# Substitutions in a minibinder for an integration host factor-like domain

The target is the integration host factor-like helix-two turn-helix domain-containing protein from Actinomycetota.

Target sequence: MTDQLIPSNEALVERESALAWAGSVRSTRYQIREQLRSEELTLSELLQLAQKDACVGQIKLLWALESFPGARKVDTRRQLGKLQISEMTLIDELNPTSTNAVLASFLPLAQIETTR

Starting binder sequence: SFDDVFYILEEMEEGGHVGSEPALRYISRFLKASAAVTSAADRRKRRRAKKMLRAVRKRRAARFGDDEDDD

Backbone model:
């Protein structure tokens, strides 16, 4: 369509670049999960980091919320539904109103593990 | 191969990333090139991958200001 048929090293580079991108995104996503699970990273800090790092900002909000210790998948989805936030919403897609709503909703319900 | 395509698509679905433009171009070009697939298993894989790609493109359109190219 827009591309001419030049089936050379460019096609191989495009494939390898796509695979490298997917692997890099996965690696970052699991590093964030570990920081959330270990409580090295709070929800507020995550939202701030997402503004500075596009790789973090493009992580699915639901996935990140489920990474906190004590998080329950069904309860998390239910709470996002109450806020009318899509389960597919990325962290950097939150506007200020939605950001405040998420912070208010999930801080009381986070089942903070610091008392353990 | 279809394995590569699913590796990329499954990361977008699980992680939530709507993908980089180069990754989506690769998948789209692969699916166009695979149109002559004759194996039943490969036809099923192709159909599934097209569904997943369509879902990702829909998410991208919403993110970039609602269907600027899909109209």
């Amino acid at each position: 369509m827009t591309d001419q048929l030049i089936p050379s090293n460019e096609a191989l580079v495009e494939r390898e670049s796509a695979l490298a991108w997917a692997g890099s995104v996965r690696s970052t996503r699991y590093q964030i999960r570990e920081q959330l699970r270990s409580e090295e990273l709070t929800l507020s800090e995550l939202l701030q980091l997402a503004q500075k790092d596009a790789c973090v900002g493009q992580i699915k909000l639901l996935w990140a919320l489920e990474s906190f210790p004590g998080a329950r998948k069904v309860d998390t989805r239910r709470q996002l539904g109450k806020l009318q936030i899509s389960e597919m919403t990325l962290i950097d897609e939150l506007n200020p109103t939605s950001t405040n709503a998420v912070l208010a909703s999930f801080l009381p319900l986070a089942q903070i593990e610091t008392t353990r | 191969s279809f394995d590569d395509v699913f590796y990329i698509l499954e990361e977008m679905e699980e992680g939530g990333h709507v993908g980089s433009e180069p990754a989506l171009r690769y998948i789209s070009r692969f699916l166009k090139a695979s149109a002559a697939v004759t194996s039943a298993a490969d036809r099923r894989k192709r159909r599934r991958a097209k569904k997943m790609l369509r879902a990702v493109r829909k998410r991208r359109a919403a993110r970039f200001g609602d269907d600027e190219d899909d109209d």

All structures and outcomes here are computed predictions, not measurements, and real binding may differ.

1. G15E, in the loop after the binder's first helix, ranks far worse than the starting design, which remains the running best until a mutant outranks it. The backbone of G15 forms a hydrogen bond with the backbone of target K60. With glutamate there, the binder can no longer be placed reliably on the target. Glycine reaches backbone angles that are costly for other residues, and the loop may need that freedom.

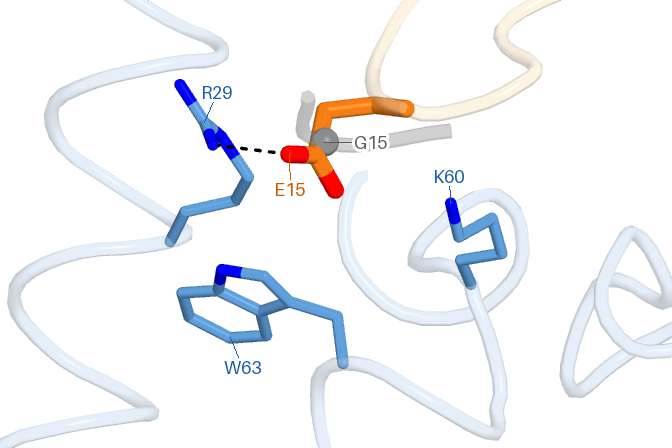
G15E is shown near target R29, K60 and W63, with the old side chain gray, the new one orange and target residues blue. Throughout, dashed lines are the polar contacts of just the one model drawn; the text follows the consensus of the predictions, so the two can differ.

2. E11W, in helix 1, is predicted to diminish binding. The glutamate lies against target A22 and R26 and forms a salt bridge with target R29. Tryptophan contacts target V25, R26 and R29 and makes a backbone hydrogen bond to that R29, but the salt bridge goes, as do the bonds from binder E13 and G15 to target K60. A large neutral ring seems a poor exchange for a negative charge beside these arginines.

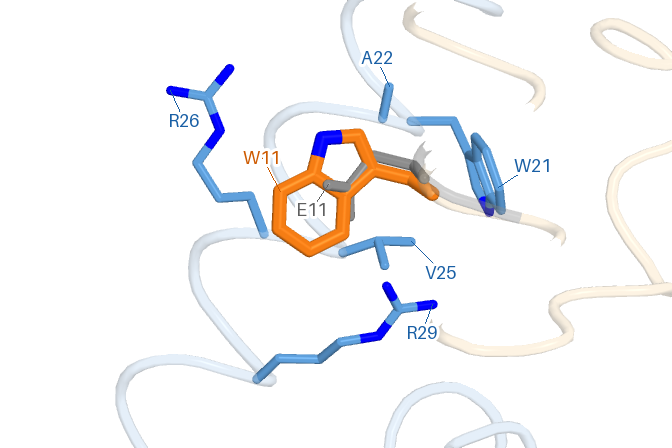
E11W is shown with target W21, A22, V25, R26 and R29.

3. E14I, at the end of helix 1, ranks about level with the running best. The glutamate rests against target W63, whereas isoleucine only grazes target R29, K60 and W63. Binder E13 also loses its backbone hydrogen bond to target K60. Neither lost contact appears to count for much, and with no gain the substitution is set aside.

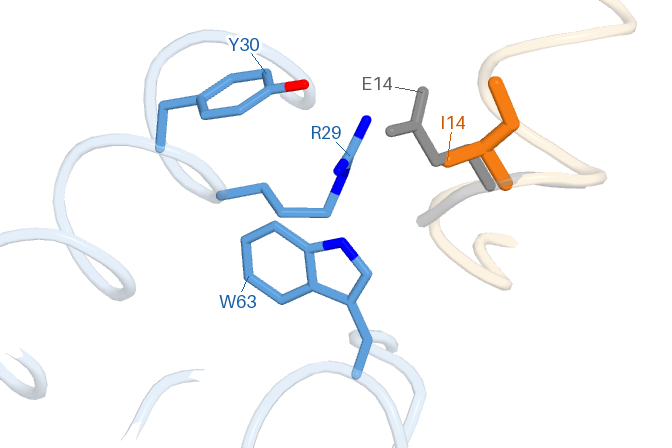
E14I is shown with target R29, Y30 and W63.

4. E14D leaves predicted binding essentially unchanged. Aspartate keeps the charge but is one carbon shorter, and it hardly reaches the target. Nearby backbone hydrogen bonds shift: binder H17 and V18 gain bonds to target Q58, while binder E13 loses its bond to target K60. Binder R59 also stops bonding to the backbone of target M88. The gains and losses may offset each other.

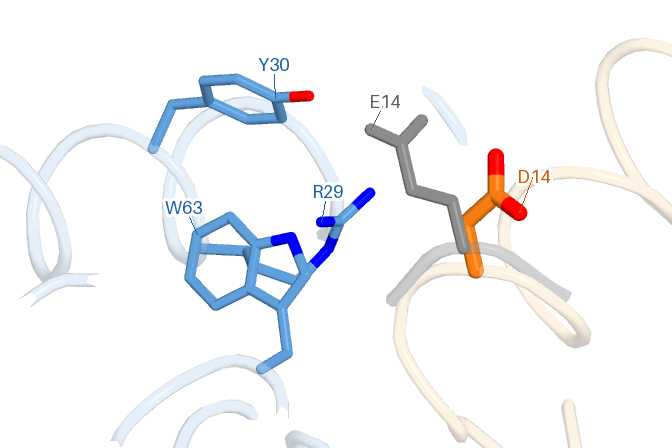
E14D appears beside target R29, Y30 and W63.

5. R63E, in helix 3, is disfavored by the calculation. Arginine forms salt bridges with target D92 and E93, and the substitution puts a negative charge next to that acidic pair. Binder Y7 also loses contact with target L19. Trading attraction for repulsion is the likely cause of the decline.

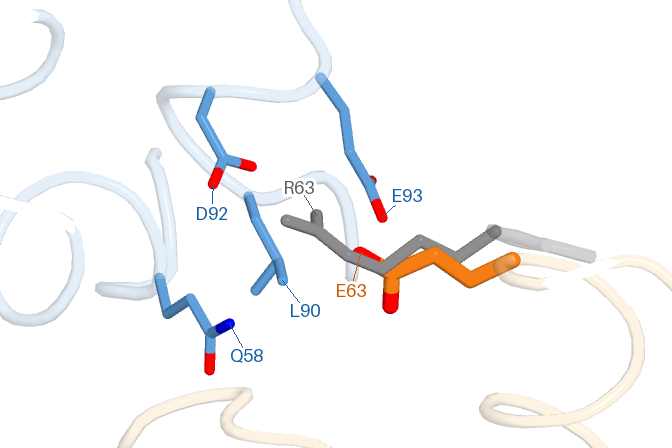
R63E is shown with target Q58, L90, D92 and E93.

6. I8R, in helix 1, gives a far poorer predicted binder. Isoleucine sits on a hydrophobic patch formed by target A18, L19 and W21, and the arginine mutant has no dependable bound arrangement. Burying a long, charged side chain on this nonpolar surface would probably cost both room and hydration.

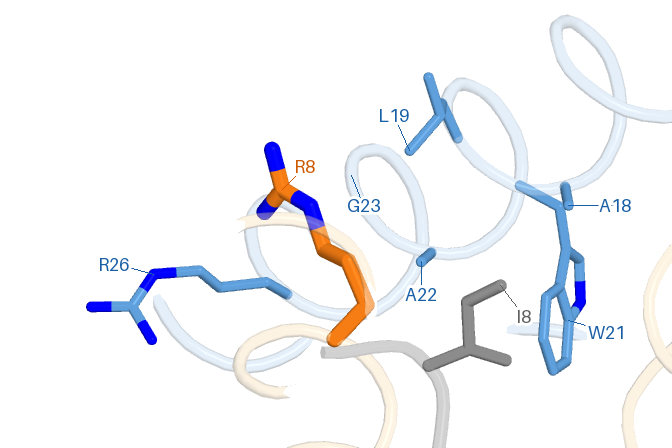
I8R is shown among target residues including A18, L19, W21 and A22.

7. I8V ranks better and becomes the running best. Valine, also branched and hydrophobic but one carbon smaller, touches the same target residues: A18, L19 and W21. Elsewhere, binder H17 gains a backbone hydrogen bond with target Q58 and binder R63 reaches target L90, while binder R59 loses its bond to the backbone of target M88. The smaller side chain may let the binder settle more comfortably, though the local contacts alone do not explain the gain.

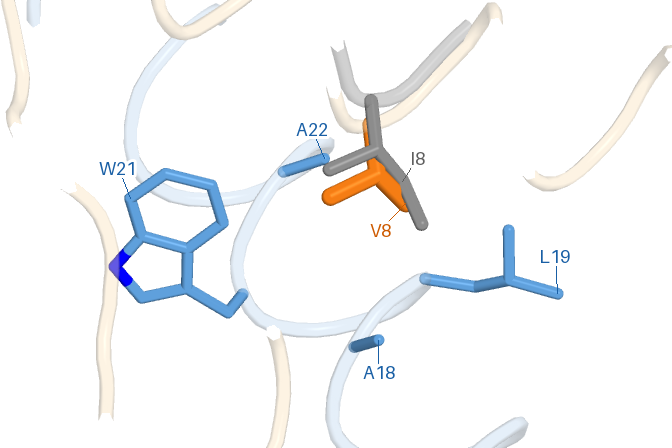
I8V is shown with target A18, L19, W21 and A22.

8. G16Q, in the loop of the I8V design, is expected to hurt. Glycine only brushes target Q58, K60 and L90. Glutamine lies against target V25 and Q58 and forms a hydrogen bond to the backbone of target C55. However, the backbone bonds from binder G15 to target K60 and from binder H17 to target Q58 disappear. The new side chain plausibly makes its contacts at the expense of the loop's preferred shape.

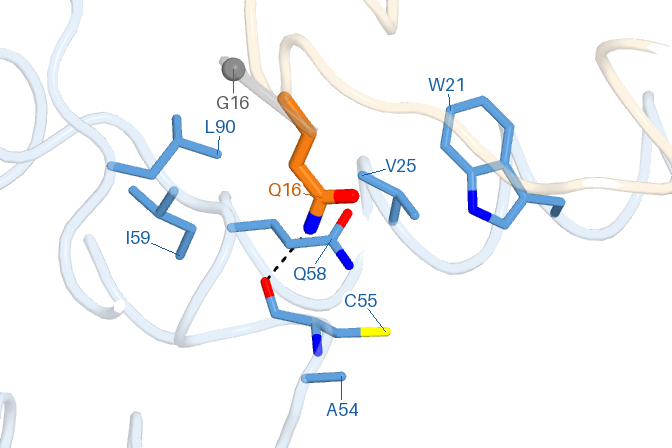
G16Q is shown among target residues including V25, C55 and Q58.

9. V18A, further along the loop, ranks worse than the running best. Valine has only glancing contact with target Q58 and L90. The alanine backbone bonds to target Q58, but binder H17 loses its contact with target V25 and its backbone bond with target Q58, and binder G15 loses its bond with target K60. Valine's bulk may help position the loop even when it makes little direct contact.

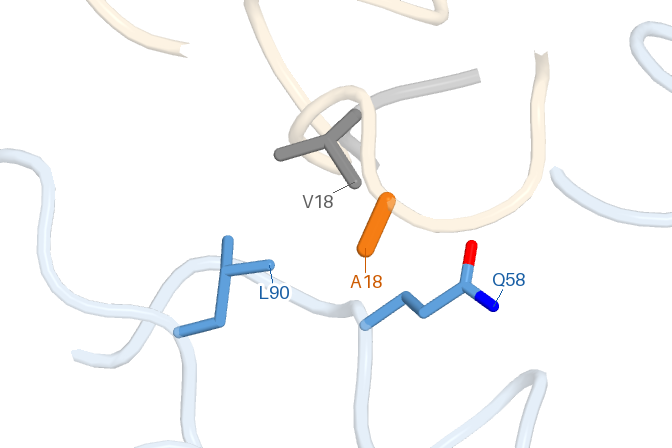
V18A appears beside target Q58 and L90.

10. E14W is neither favored nor disfavored, and it is not kept. In the running best, binder E14 merely skims the target, while tryptophan settles against target R29 and W63. The loop exchanges some contacts, gaining backbone bonds to target Q58 and W21 but losing, among others, the one from binder G15 to target K60. Since isoleucine, aspartate and tryptophan all make little difference, binder position 14 looks like a tolerant edge of the interface.

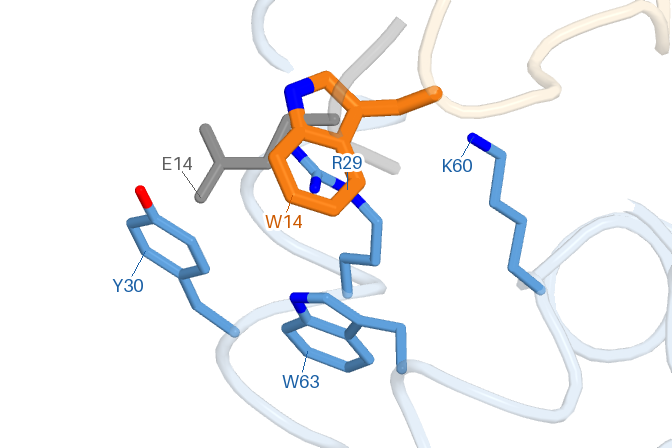
E14W is shown with target R29, Y30, K60 and W63.

11. R63M is predicted to diminish binding sharply. In the running best, arginine contacts target Q58 and L90 and pairs with target D92 and E93. Methionine is long enough to touch target L90 and E93 but cannot form salt bridges. This suggests that nonpolar contact does not replace the positive charge here.

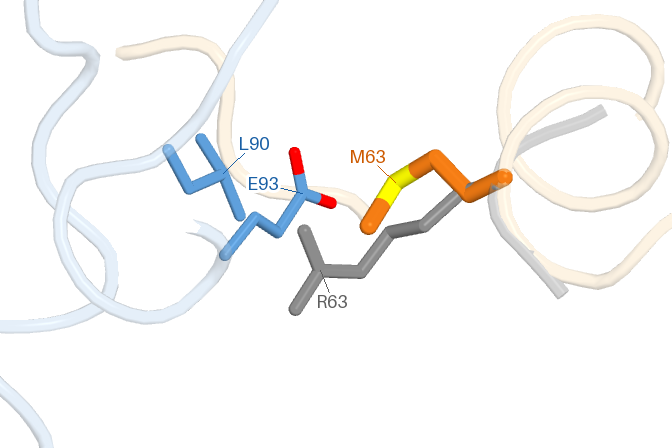
R63M is shown with target L90 and E93, with the old binder superimposed on the new pose.

12. G16P is strongly disfavored. Proline makes closer contact than glycine with target V25 and Q58, yet the flanking binder residues lose their backbone bonds with target K60 and Q58, and binder H17 leaves target W21. Proline's ring restricts the backbone, so the result again points to a loop shape that depends on glycine.

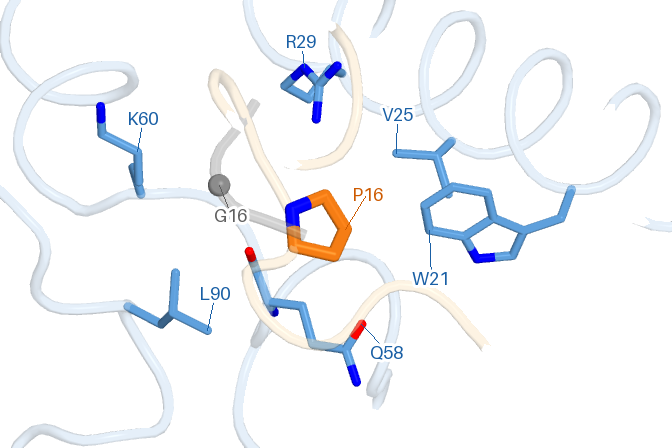
G16P is shown among target residues including W21, V25, Q58 and K60.

13. E11D ranks far worse than the running best. Both acids form salt bridges with target R26 and R29, but the shorter aspartate no longer touches target A22, and binder R63 loses contact with target L90. Taken with E11W, this implies that the position needs glutamate's reach as well as its charge. A chemically conservative substitution can be costly where distances matter.

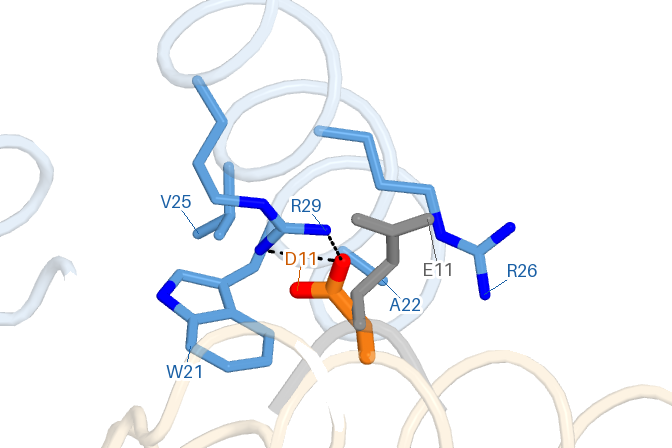
E11D is shown with target W21, A22, V25, R26 and R29.

14. R63A is expected to hurt considerably. Alanine keeps no stable contact with the target, giving up both the salt bridges to target D92 and E93 and the contacts with target Q58 and L90. The binder's loop contacts also rearrange. Acidic, long nonpolar and small replacements all fall below arginine, consistent with a need for positive charge at this acidic patch.

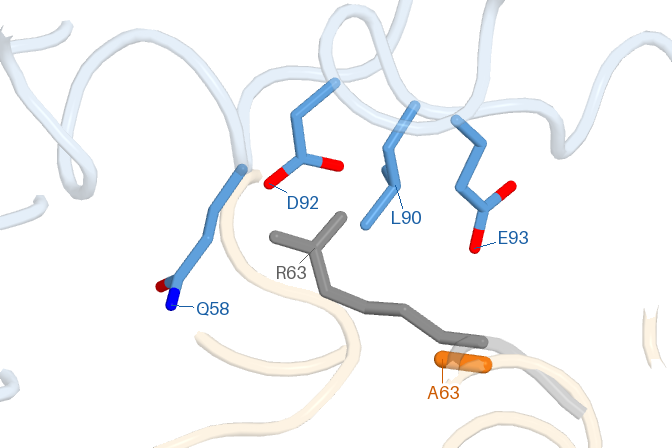
R63A appears beside target Q58, L90, D92 and E93.

15. M12W, in helix 1, makes a poorer predicted binder. Methionine and tryptophan both lean on target W21, and in the mutant binder R59 even gains a hydrogen bond to the backbone of target M88 and a salt bridge with target E93. The contacts do not account for the decline, although the bulky ring may fit less easily.

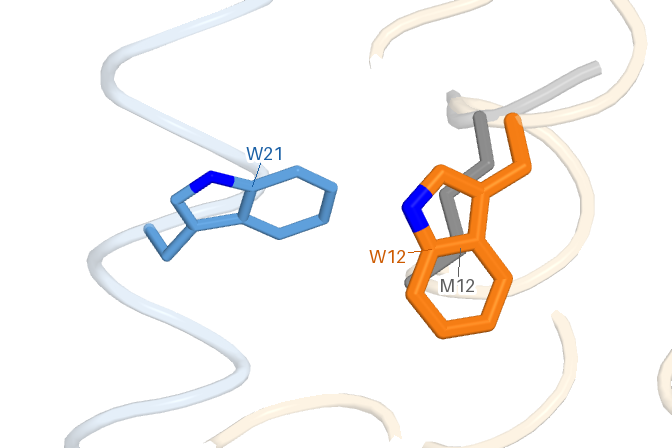
M12W is shown with target W21.

16. M12L is predicted to boost binding, making I8V/M12L the running best. Leucine keeps methionine's contact with target W21. Along helix 1, binder E10 gains a salt bridge with target R26, binder E11 reaches target W21, and binder E14 meets target R29. Binder H17 leaves target W21 and V25, and binder G15 loses its bond with target K60, so those contacts appear dispensable. Leucine, less flexible than methionine and smaller than tryptophan, may seat the helix better.

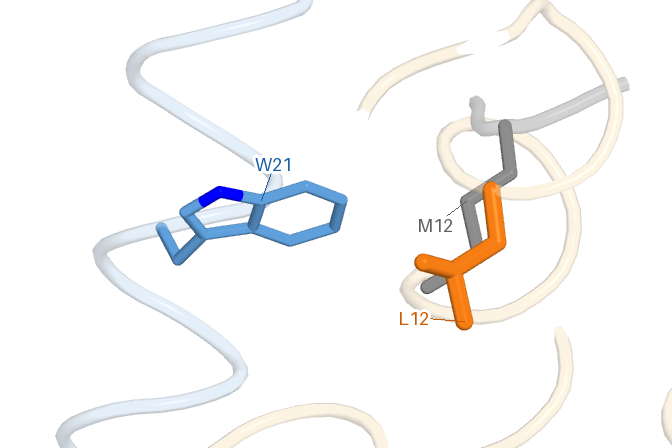
M12L is shown with target W21.

17. G16Q, now made in I8V/M12L, ranks far worse. Glycine has only faint contact with target W21, V25 and Q58, whereas glutamine lies against each and bonds to the backbone of target Q58. These added contacts do not explain the drop. Glutamine is disfavored in both backgrounds, which suggests that the cost lies in losing glycine.

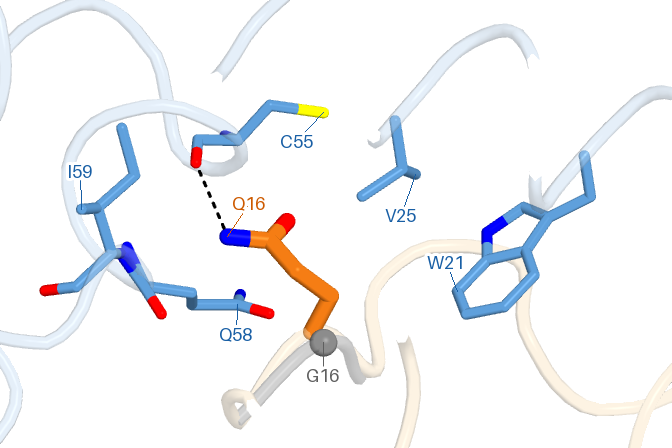
G16Q is shown with target W21, V25, C55, Q58 and I59.

18. V18A, also retried in I8V/M12L, is disfavored by the calculation. Here valine rests against target A54 and Q58, while its backbone forms hydrogen bonds to target W21 and Q58. Alanine preserves those bonds but loses the side-chain contacts. A lone methyl group is probably too small to support this part of the loop.

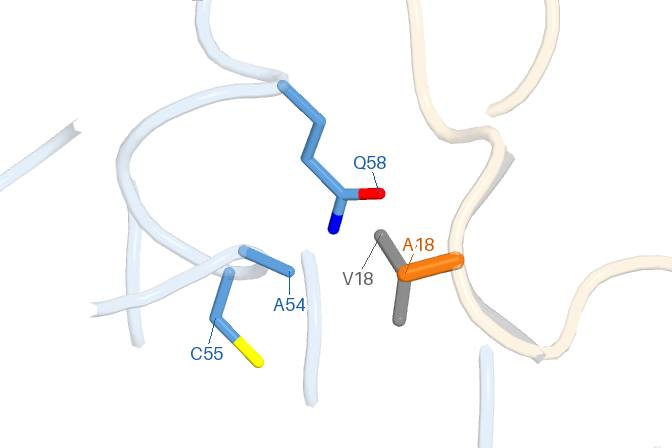
V18A appears beside target A54, C55 and Q58.

19. G16V yields a much poorer predicted binder. Glycine lightly touches target W21, V25 and Q58, and valine is similarly distant from target Q58 and L90, so direct contacts offer little explanation. Branching next to the backbone limits valine's conformations. As with glutamine and proline, the likely problem is that the loop needs glycine's flexibility or small size.

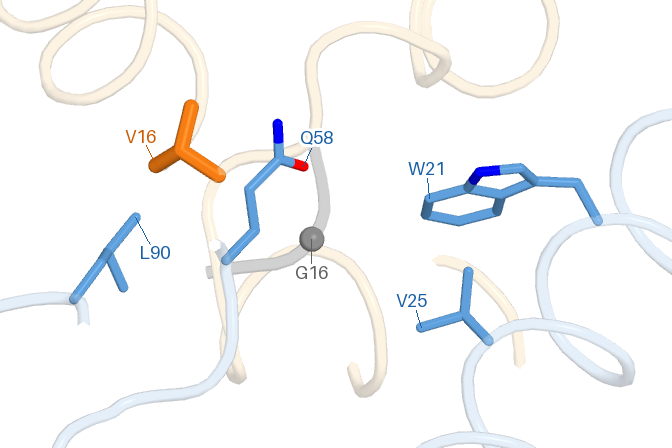
G16V is shown with target W21, V25, Q58 and L90.

The best design overall is I8V/M12L, which ranks far better than the starting design and has a confidently predicted interface.

Final binder sequence: SFDDVFYVLEELEEGGHVGSEPALRYISRFLKASAAVTSAADRRKRRRAKKMLRAVRKRRAARFGDDEDDD

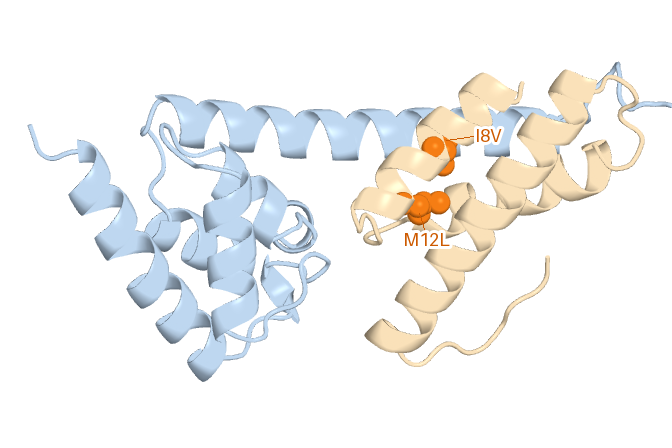
The final complex is shown with the target pale blue, the binder pale orange and the I8V/M12L side chains as orange spheres.

The predictions favor a binder whose first helix lays compact aliphatic side chains on the target's A18, L19 and W21 patch. Valine is preferred at binder position 8 and leucine at 12, while arginine at 8 and tryptophan at 12 are disfavored. In the binder's loop, the predictions favor glycine at 15 and 16 and valine at 18, near target A54 and Q58. Binder position 14 accepts varied side chains without a predicted gain.

The predictions also favor complementary charges with enough reach: glutamate at binder position 11 for target R26 and R29, and arginine at binder position 63 for the acidic patch at target D92 and E93. Binder D4, Y7, E10, R25, Y26 and R29 add further modelled contacts, but their importance is untested. The changes to avoid are shortening or neutralizing binder E11, removing the positive charge of binder R63, and replacing the loop glycines, even when a new side chain adds contacts.